# A helical minibinder against the strands and loops of a DUF6593 domain

This site on a DUF6593 domain-containing protein from Penicillium poses a mixed chemical problem. Aromatic and aliphatic side chains lie among charges and glycine-rich loops, so a binder has to cover nonpolar surface without stranding polar groups. All structures and effects on binding described here come from computational prediction, not experiment.

The target: MDSMITAQYFIKQSQFRHHYTVTLRGDRQLYHVHNSGFTPGKPDLTFHKSTDASGPIAGVVKFRHFSSDAEIGLGDPKQPKVKEILHKEGFFKTAHWFRMTVKDGAQTFTWKRTHSLGRGSEWYKLVEESTQSVVAVFSAGSLVKRNGNIDIYVPLGEQFYQMTLFTGIAVVEKSRRQRSSGAGAGGGGGAGC

The starting binder, a 63-residue helical minibinder: MSEEEEEEIGELFDRALKRLVARGDLEMIQLVFSKEDAAERDPSLRPELIRFLKRVIEYVESQ

Every replacement is in the binder, and each trial is built on and compared with the current lead, initially the starting design.

## Around the target's W123

Trial 1 pairs L17->W and R23->M. In the first helix, L17 rests on the target's W123, while R23 grazes its D2. The pair is predicted to be severely damaging. No reliable bound arrangement emerges; plausibly, a second indole cannot fit against W123.

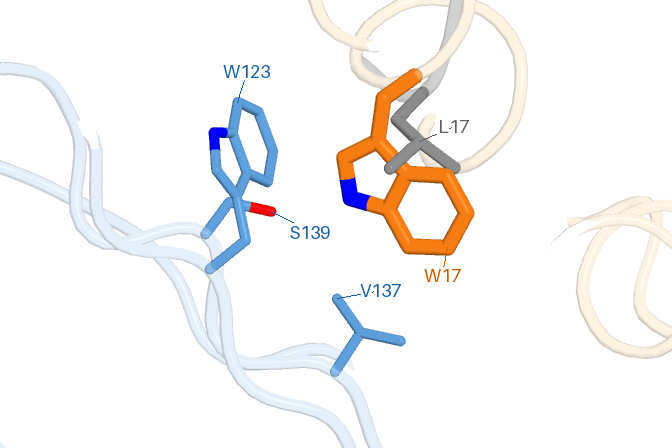
L17->W near the target's W123, V137 and S139, with the old side chain gray, the new one orange and target residues blue. Throughout, dashed lines are the polar contacts of just the one model drawn; a bond that most other predictions lack is treated as absent in the text.

Trial 2 makes I9->V, where isoleucine contacts the target's L117, and I29->W, at a second-helix position brushing its V137 and Y153. These are predicted to impair binding greatly. The model cannot place the binder with confidence, and either lost packing or added bulk could be responsible.

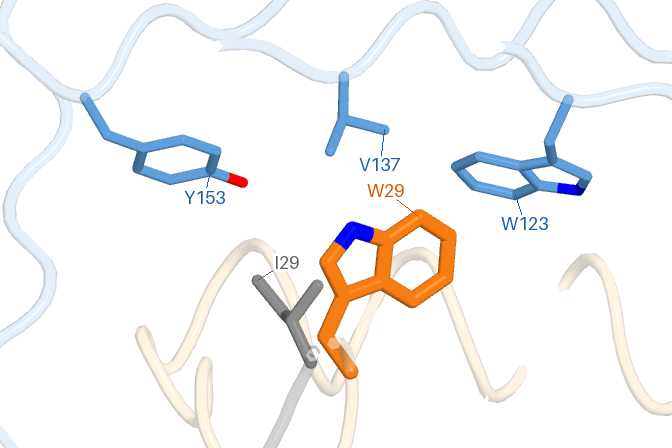
I29->W beside the target's W123, V137 and Y153.

In trial 3, L17->I and K18->R alter residues that both lie against the target's W123. They are predicted to be tolerated, leaving the lead unchanged. Both new side chains still meet the ring, as their similar chemistry would suggest, although R18 approaches the target's like-charged R146.

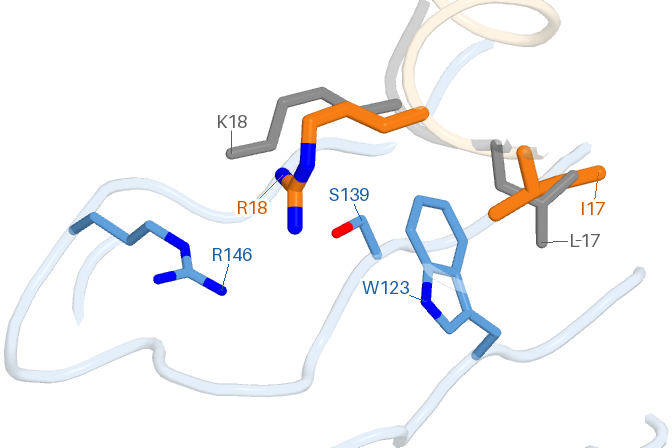
K18->R and L17->I with the target's W123, S139 and R146.

## The strand surface and neighboring loops

Trial 4 combines E3->L, at a position without a steady partner, and Q30->N, where glutamine leans on the target's V134. The combination is predicted to improve binding and becomes the current lead. L3 only skims the target's R119, but N30 keeps V134 and hydrogen-bonds to the target's K125, which loses its salt bridge with binder D37. Binder R23 gains a salt bridge to target D2, and binder G24 a backbone hydrogen bond to target S3. The shorter amide may let the binder reseat, though neither replacement is tested alone.

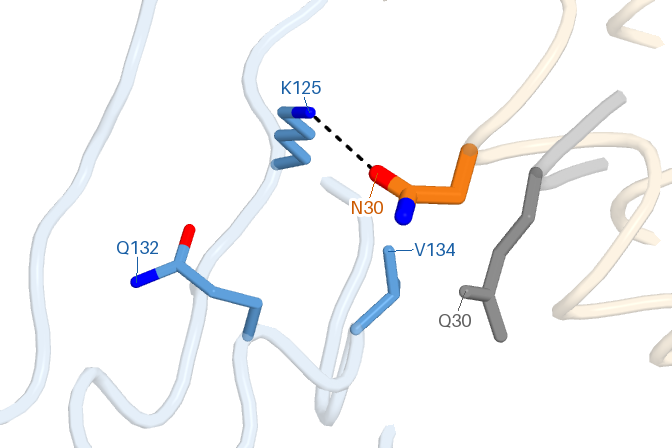
Q30->N among the target's K125, Q132 and V134.

Trial 5 tries D14->S with I29->W. D14 hydrogen-bonds to the target's S121 and W123, and I29 now sits against its V137. A large loss of binding is predicted, with no dependable docked structure. Tryptophan at 29 has accompanied this result before, suggesting crowding, but serine may also be too short to replace the aspartate.

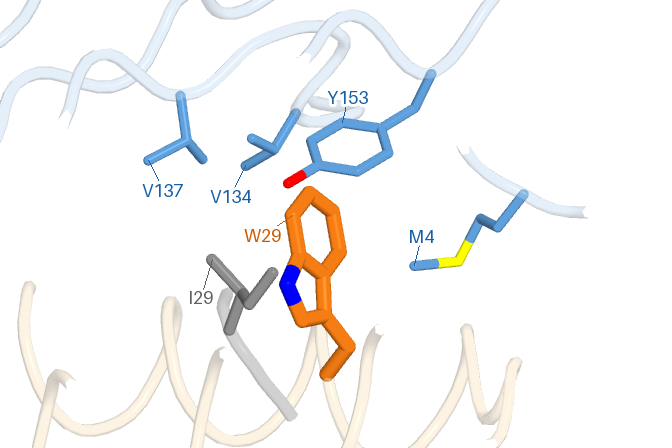
I29->W with the target's M4, V134, V137 and Y153.

Trial 6 lengthens that aspartate, D14->E, and adds L26->K, where leucine nestles among the target's S3, V134 and Y153. This is predicted to be highly damaging. E14 retains hydrogen bonds to the S121 and W123 side chains, but K26 keeps only Y153, and the binder's links to target D2 and S3 vanish. A charge probably suits this largely nonpolar patch poorly.

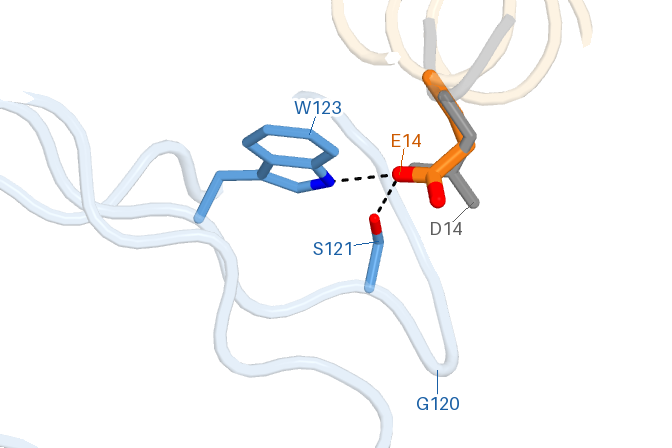
D14->E facing the target's G120, S121 and W123.

Trial 7 brings L17->M, K18->R and E36->Q. L17 contacts the target's W123, K18 just reaches it, and E36 lies on its L117. Together they are predicted to be advantageous, and all pass into the current lead. The contacts at 17 and 18 persist, while Q36 hydrogen-bonds to the backbone of target H115. An amide can donate a hydrogen bond where a carboxylate cannot, a possible but unisolated source of the gain.

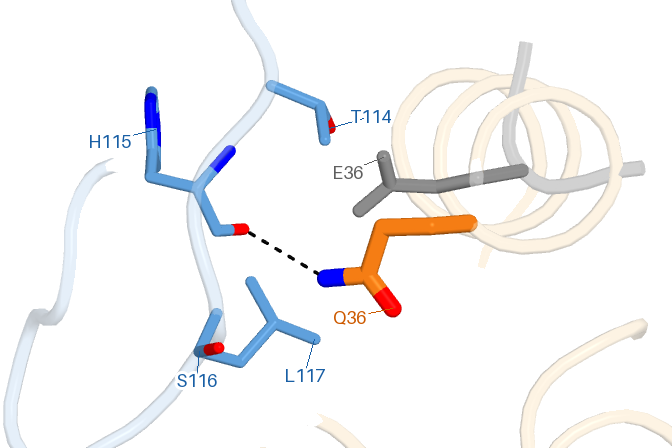
E36->Q alongside the target's T114, H115, S116 and L117.

## The binder's turn and flanking helices

Trial 8 introduces L26->N and N30->T, removing the leucine on the target's S3, V134 and Y153 and the amide bonded to its K125. The pair is predicted to impair binding. Both new residues hydrogen-bond to the backbone of target V134, but the binder's turn loses its bonds to target D2 and S3, and binder V21 its backbone bond to target Y153. The new bonds apparently do not repay those losses.

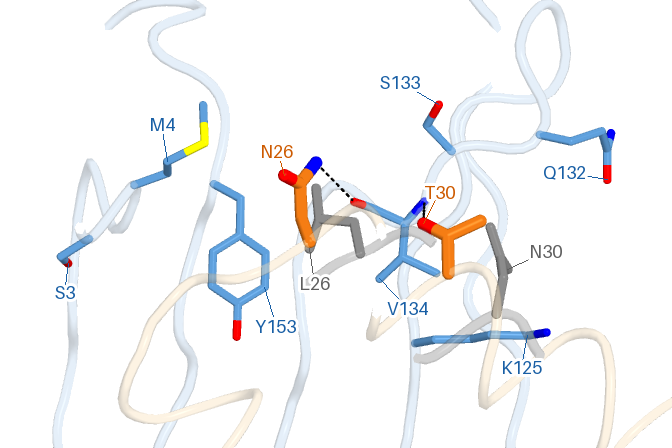
L26->N and N30->T near the target's S3, K125, V134 and Y153.

Trial 9 enlarges side chains with V21->L and F33->W. V21 contacts the target's V137 and D151 besides bonding to Y153; F33 covers its T114, W123, Y124 and K125. The enlargement is predicted to be damaging. L21 reaches target W123 and W33 reaches target R113, yet L21 leaves D151 and binder I29 lifts off V137. The extra bulk may prop the surfaces apart.

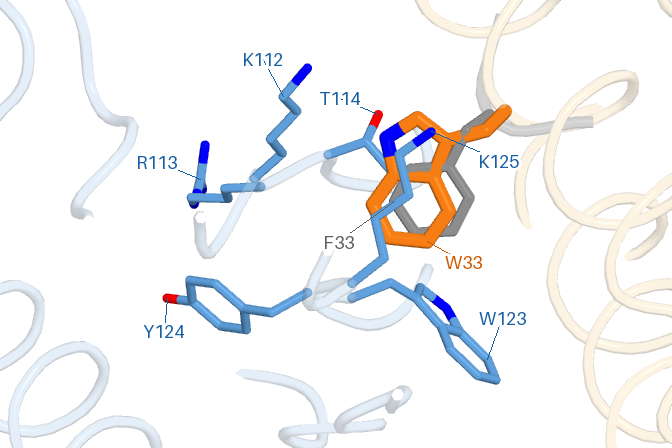
F33->W over the target's R113, T114, W123, Y124 and K125.

Trial 10 changes the same valine, V21->T, together with G24->S in the turn, whose backbone bonds to the target's S3. Predicted binding falls sharply, and no trustworthy complex forms. Threonine brings a hydroxyl to a nonpolar contact, while serine may resist a backbone conformation that glycine adopts easily.

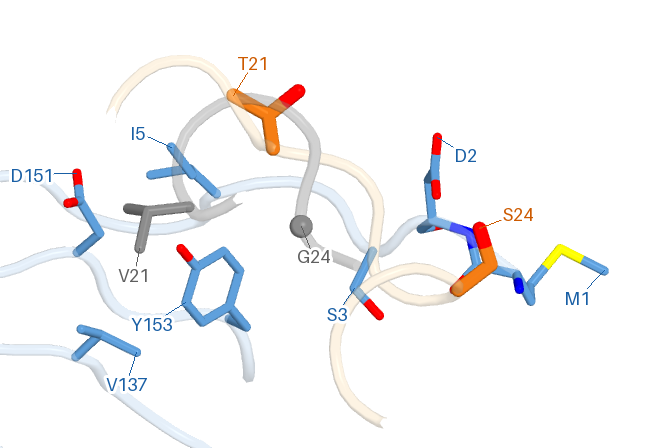
V21->T and G24->S, laid onto the earlier design's pose, near the target's D2, S3, V137 and Y153.

Trial 11 revisits D14->E, now with M17->L. D14 bonds to the target's S116, S121 and W123, and M17 rests on W123. Both together are predicted to be tolerated, and the lead stands. E14 bonds only to S121, and L17 keeps the ring contact. This suggests that methionine is dispensable and that L26->K was the main liability in trial 6, although the background differs.

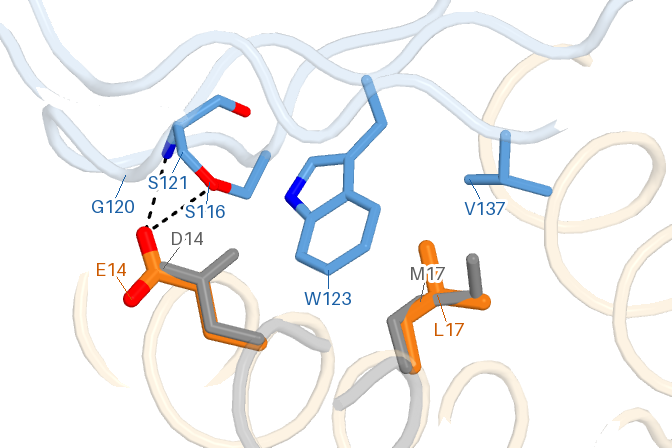
D14->E and M17->L around the target's S116, S121 and W123.

## The rim of the interface

Trial 12 removes acidic groups through D25->N and E40->A. D25 sits close to the target's similarly charged D2, and E40 grazes its H115 and L117. The change is predicted to be advantageous, giving a new current lead. N25 makes only a glancing contact with D2, as does A40 with L117. Relieved repulsion could contribute, but the contacts offer little else to explain the gain.

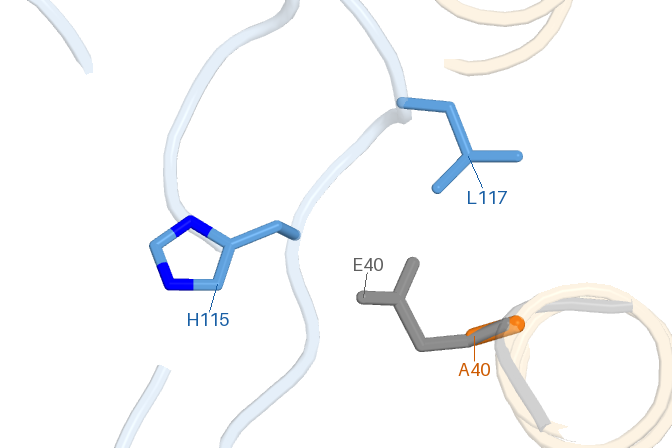
E40->A beside the target's H115 and L117.

Trial 13 makes N25->D, next to the target's D2, and V32->A, which has no regular partner. Predicted binding is essentially unchanged, so the lead stays. The like charges are neighbors again and A32 remains uninvolved. That weakens the repulsion argument and points tentatively to E40->A in trial 12.

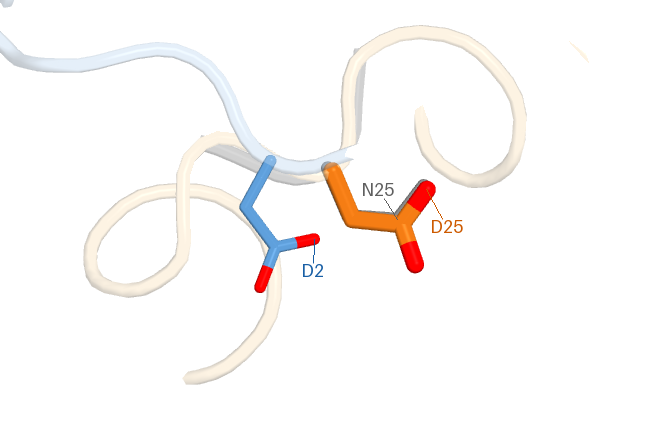
N25->D next to the target's D2.

In trial 14, S2->T and R19->L replace residues that make no steady contact with the target. They are predicted to be neutral and are not kept. Neither new side chain engages the target, which probably explains the indifference.

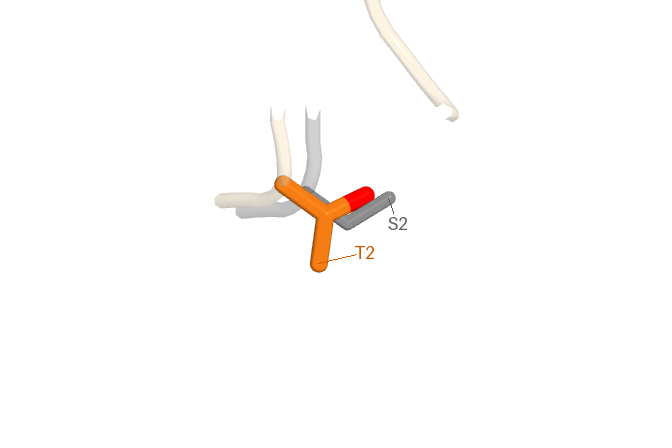
S2->T, with no target residue close enough to be drawn.

Trial 15 couples E6->A, where glutamate lies on the target's L117, with V21->T at the contact with its V137, D151 and Y153. The pair is predicted to be tolerated, without displacing the lead. A6 only brushes the target loop, while the valine-shaped T21 keeps V137 and the backbone bond to Y153. G24->S thus becomes the likelier cause of the result in trial 10.

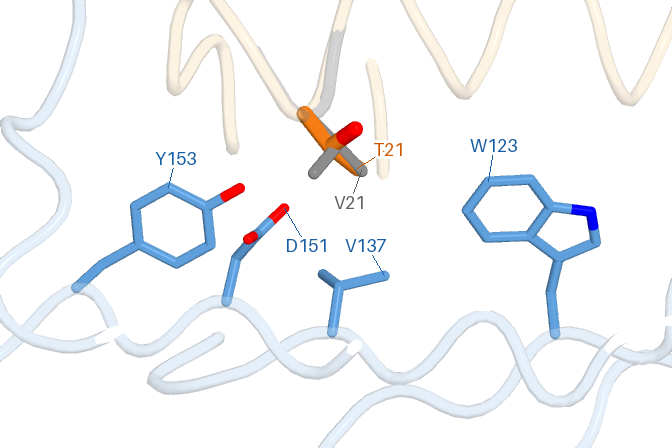
V21->T among the target's W123, V137, D151 and Y153.

Trial 16 applies L26->S, on the target's S3, V134 and Y153, and D37->A, where aspartate hydrogen-bonds to its T114. The model predicts little change in binding, and neither is adopted. S26 bonds to the backbone of target V134, A37 meets target H115, and the binder's turn gains bonds to target D2 and S3. Unlike the lysine and asparagine variants, this one keeps the turn attached, which may offset the missing leucine.

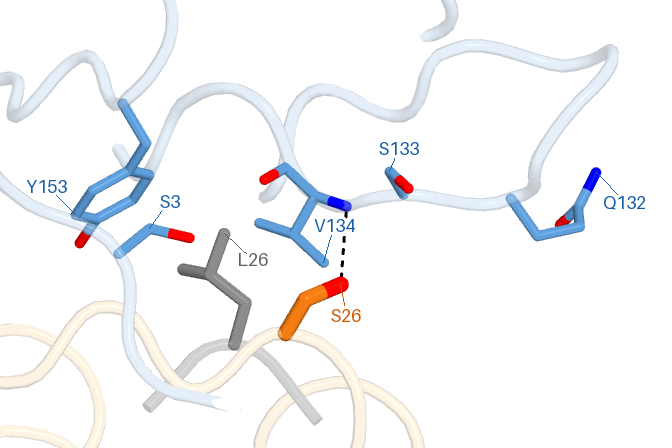
L26->S near the target's S3, V134 and Y153.

## The interface as a whole

The best design is the lead from trial 12, carrying E3->L, L17->M, K18->R, D25->N, Q30->N, E36->Q and E40->A. It is predicted to bind far better than the start, with a confidently modelled interface.

Its sequence: MSLEEEEEIGELFDRAMRRLVARGNLEMINLVFSKQDAAARDPSLRPELIRFLKRVIEYVESQ

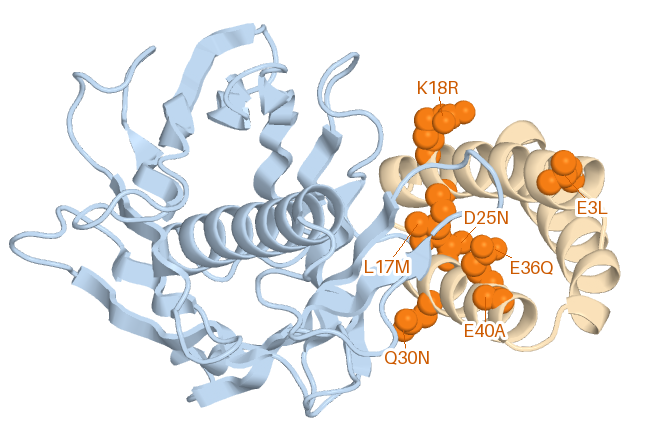
The final complex, target pale blue and binder pale orange, with side chains that differ from the start as orange spheres.

The predictions favor surrounding the target's W123 with binder F13, F33 and a medium-sized nonpolar residue at 17, while an acid at 14 bonds to the target's S121. Against target V137 and Y153 they favor a compact, branched side chain at 21 and isoleucine at 29. The best design also uses amides at 30 and 36, directed at target K125 and the H115 backbone, and alanine at 40, although each arrived with other replacements.

At the turn, the predictions favor glycine at 24 and continued contact with target D2 and S3, supported by leucine at 26 or, in one combination, serine. They argue against tryptophan at 17 or 29, enlarging 21 and 33 together, lysine at 26, and asparagine at 26 paired with threonine at 30.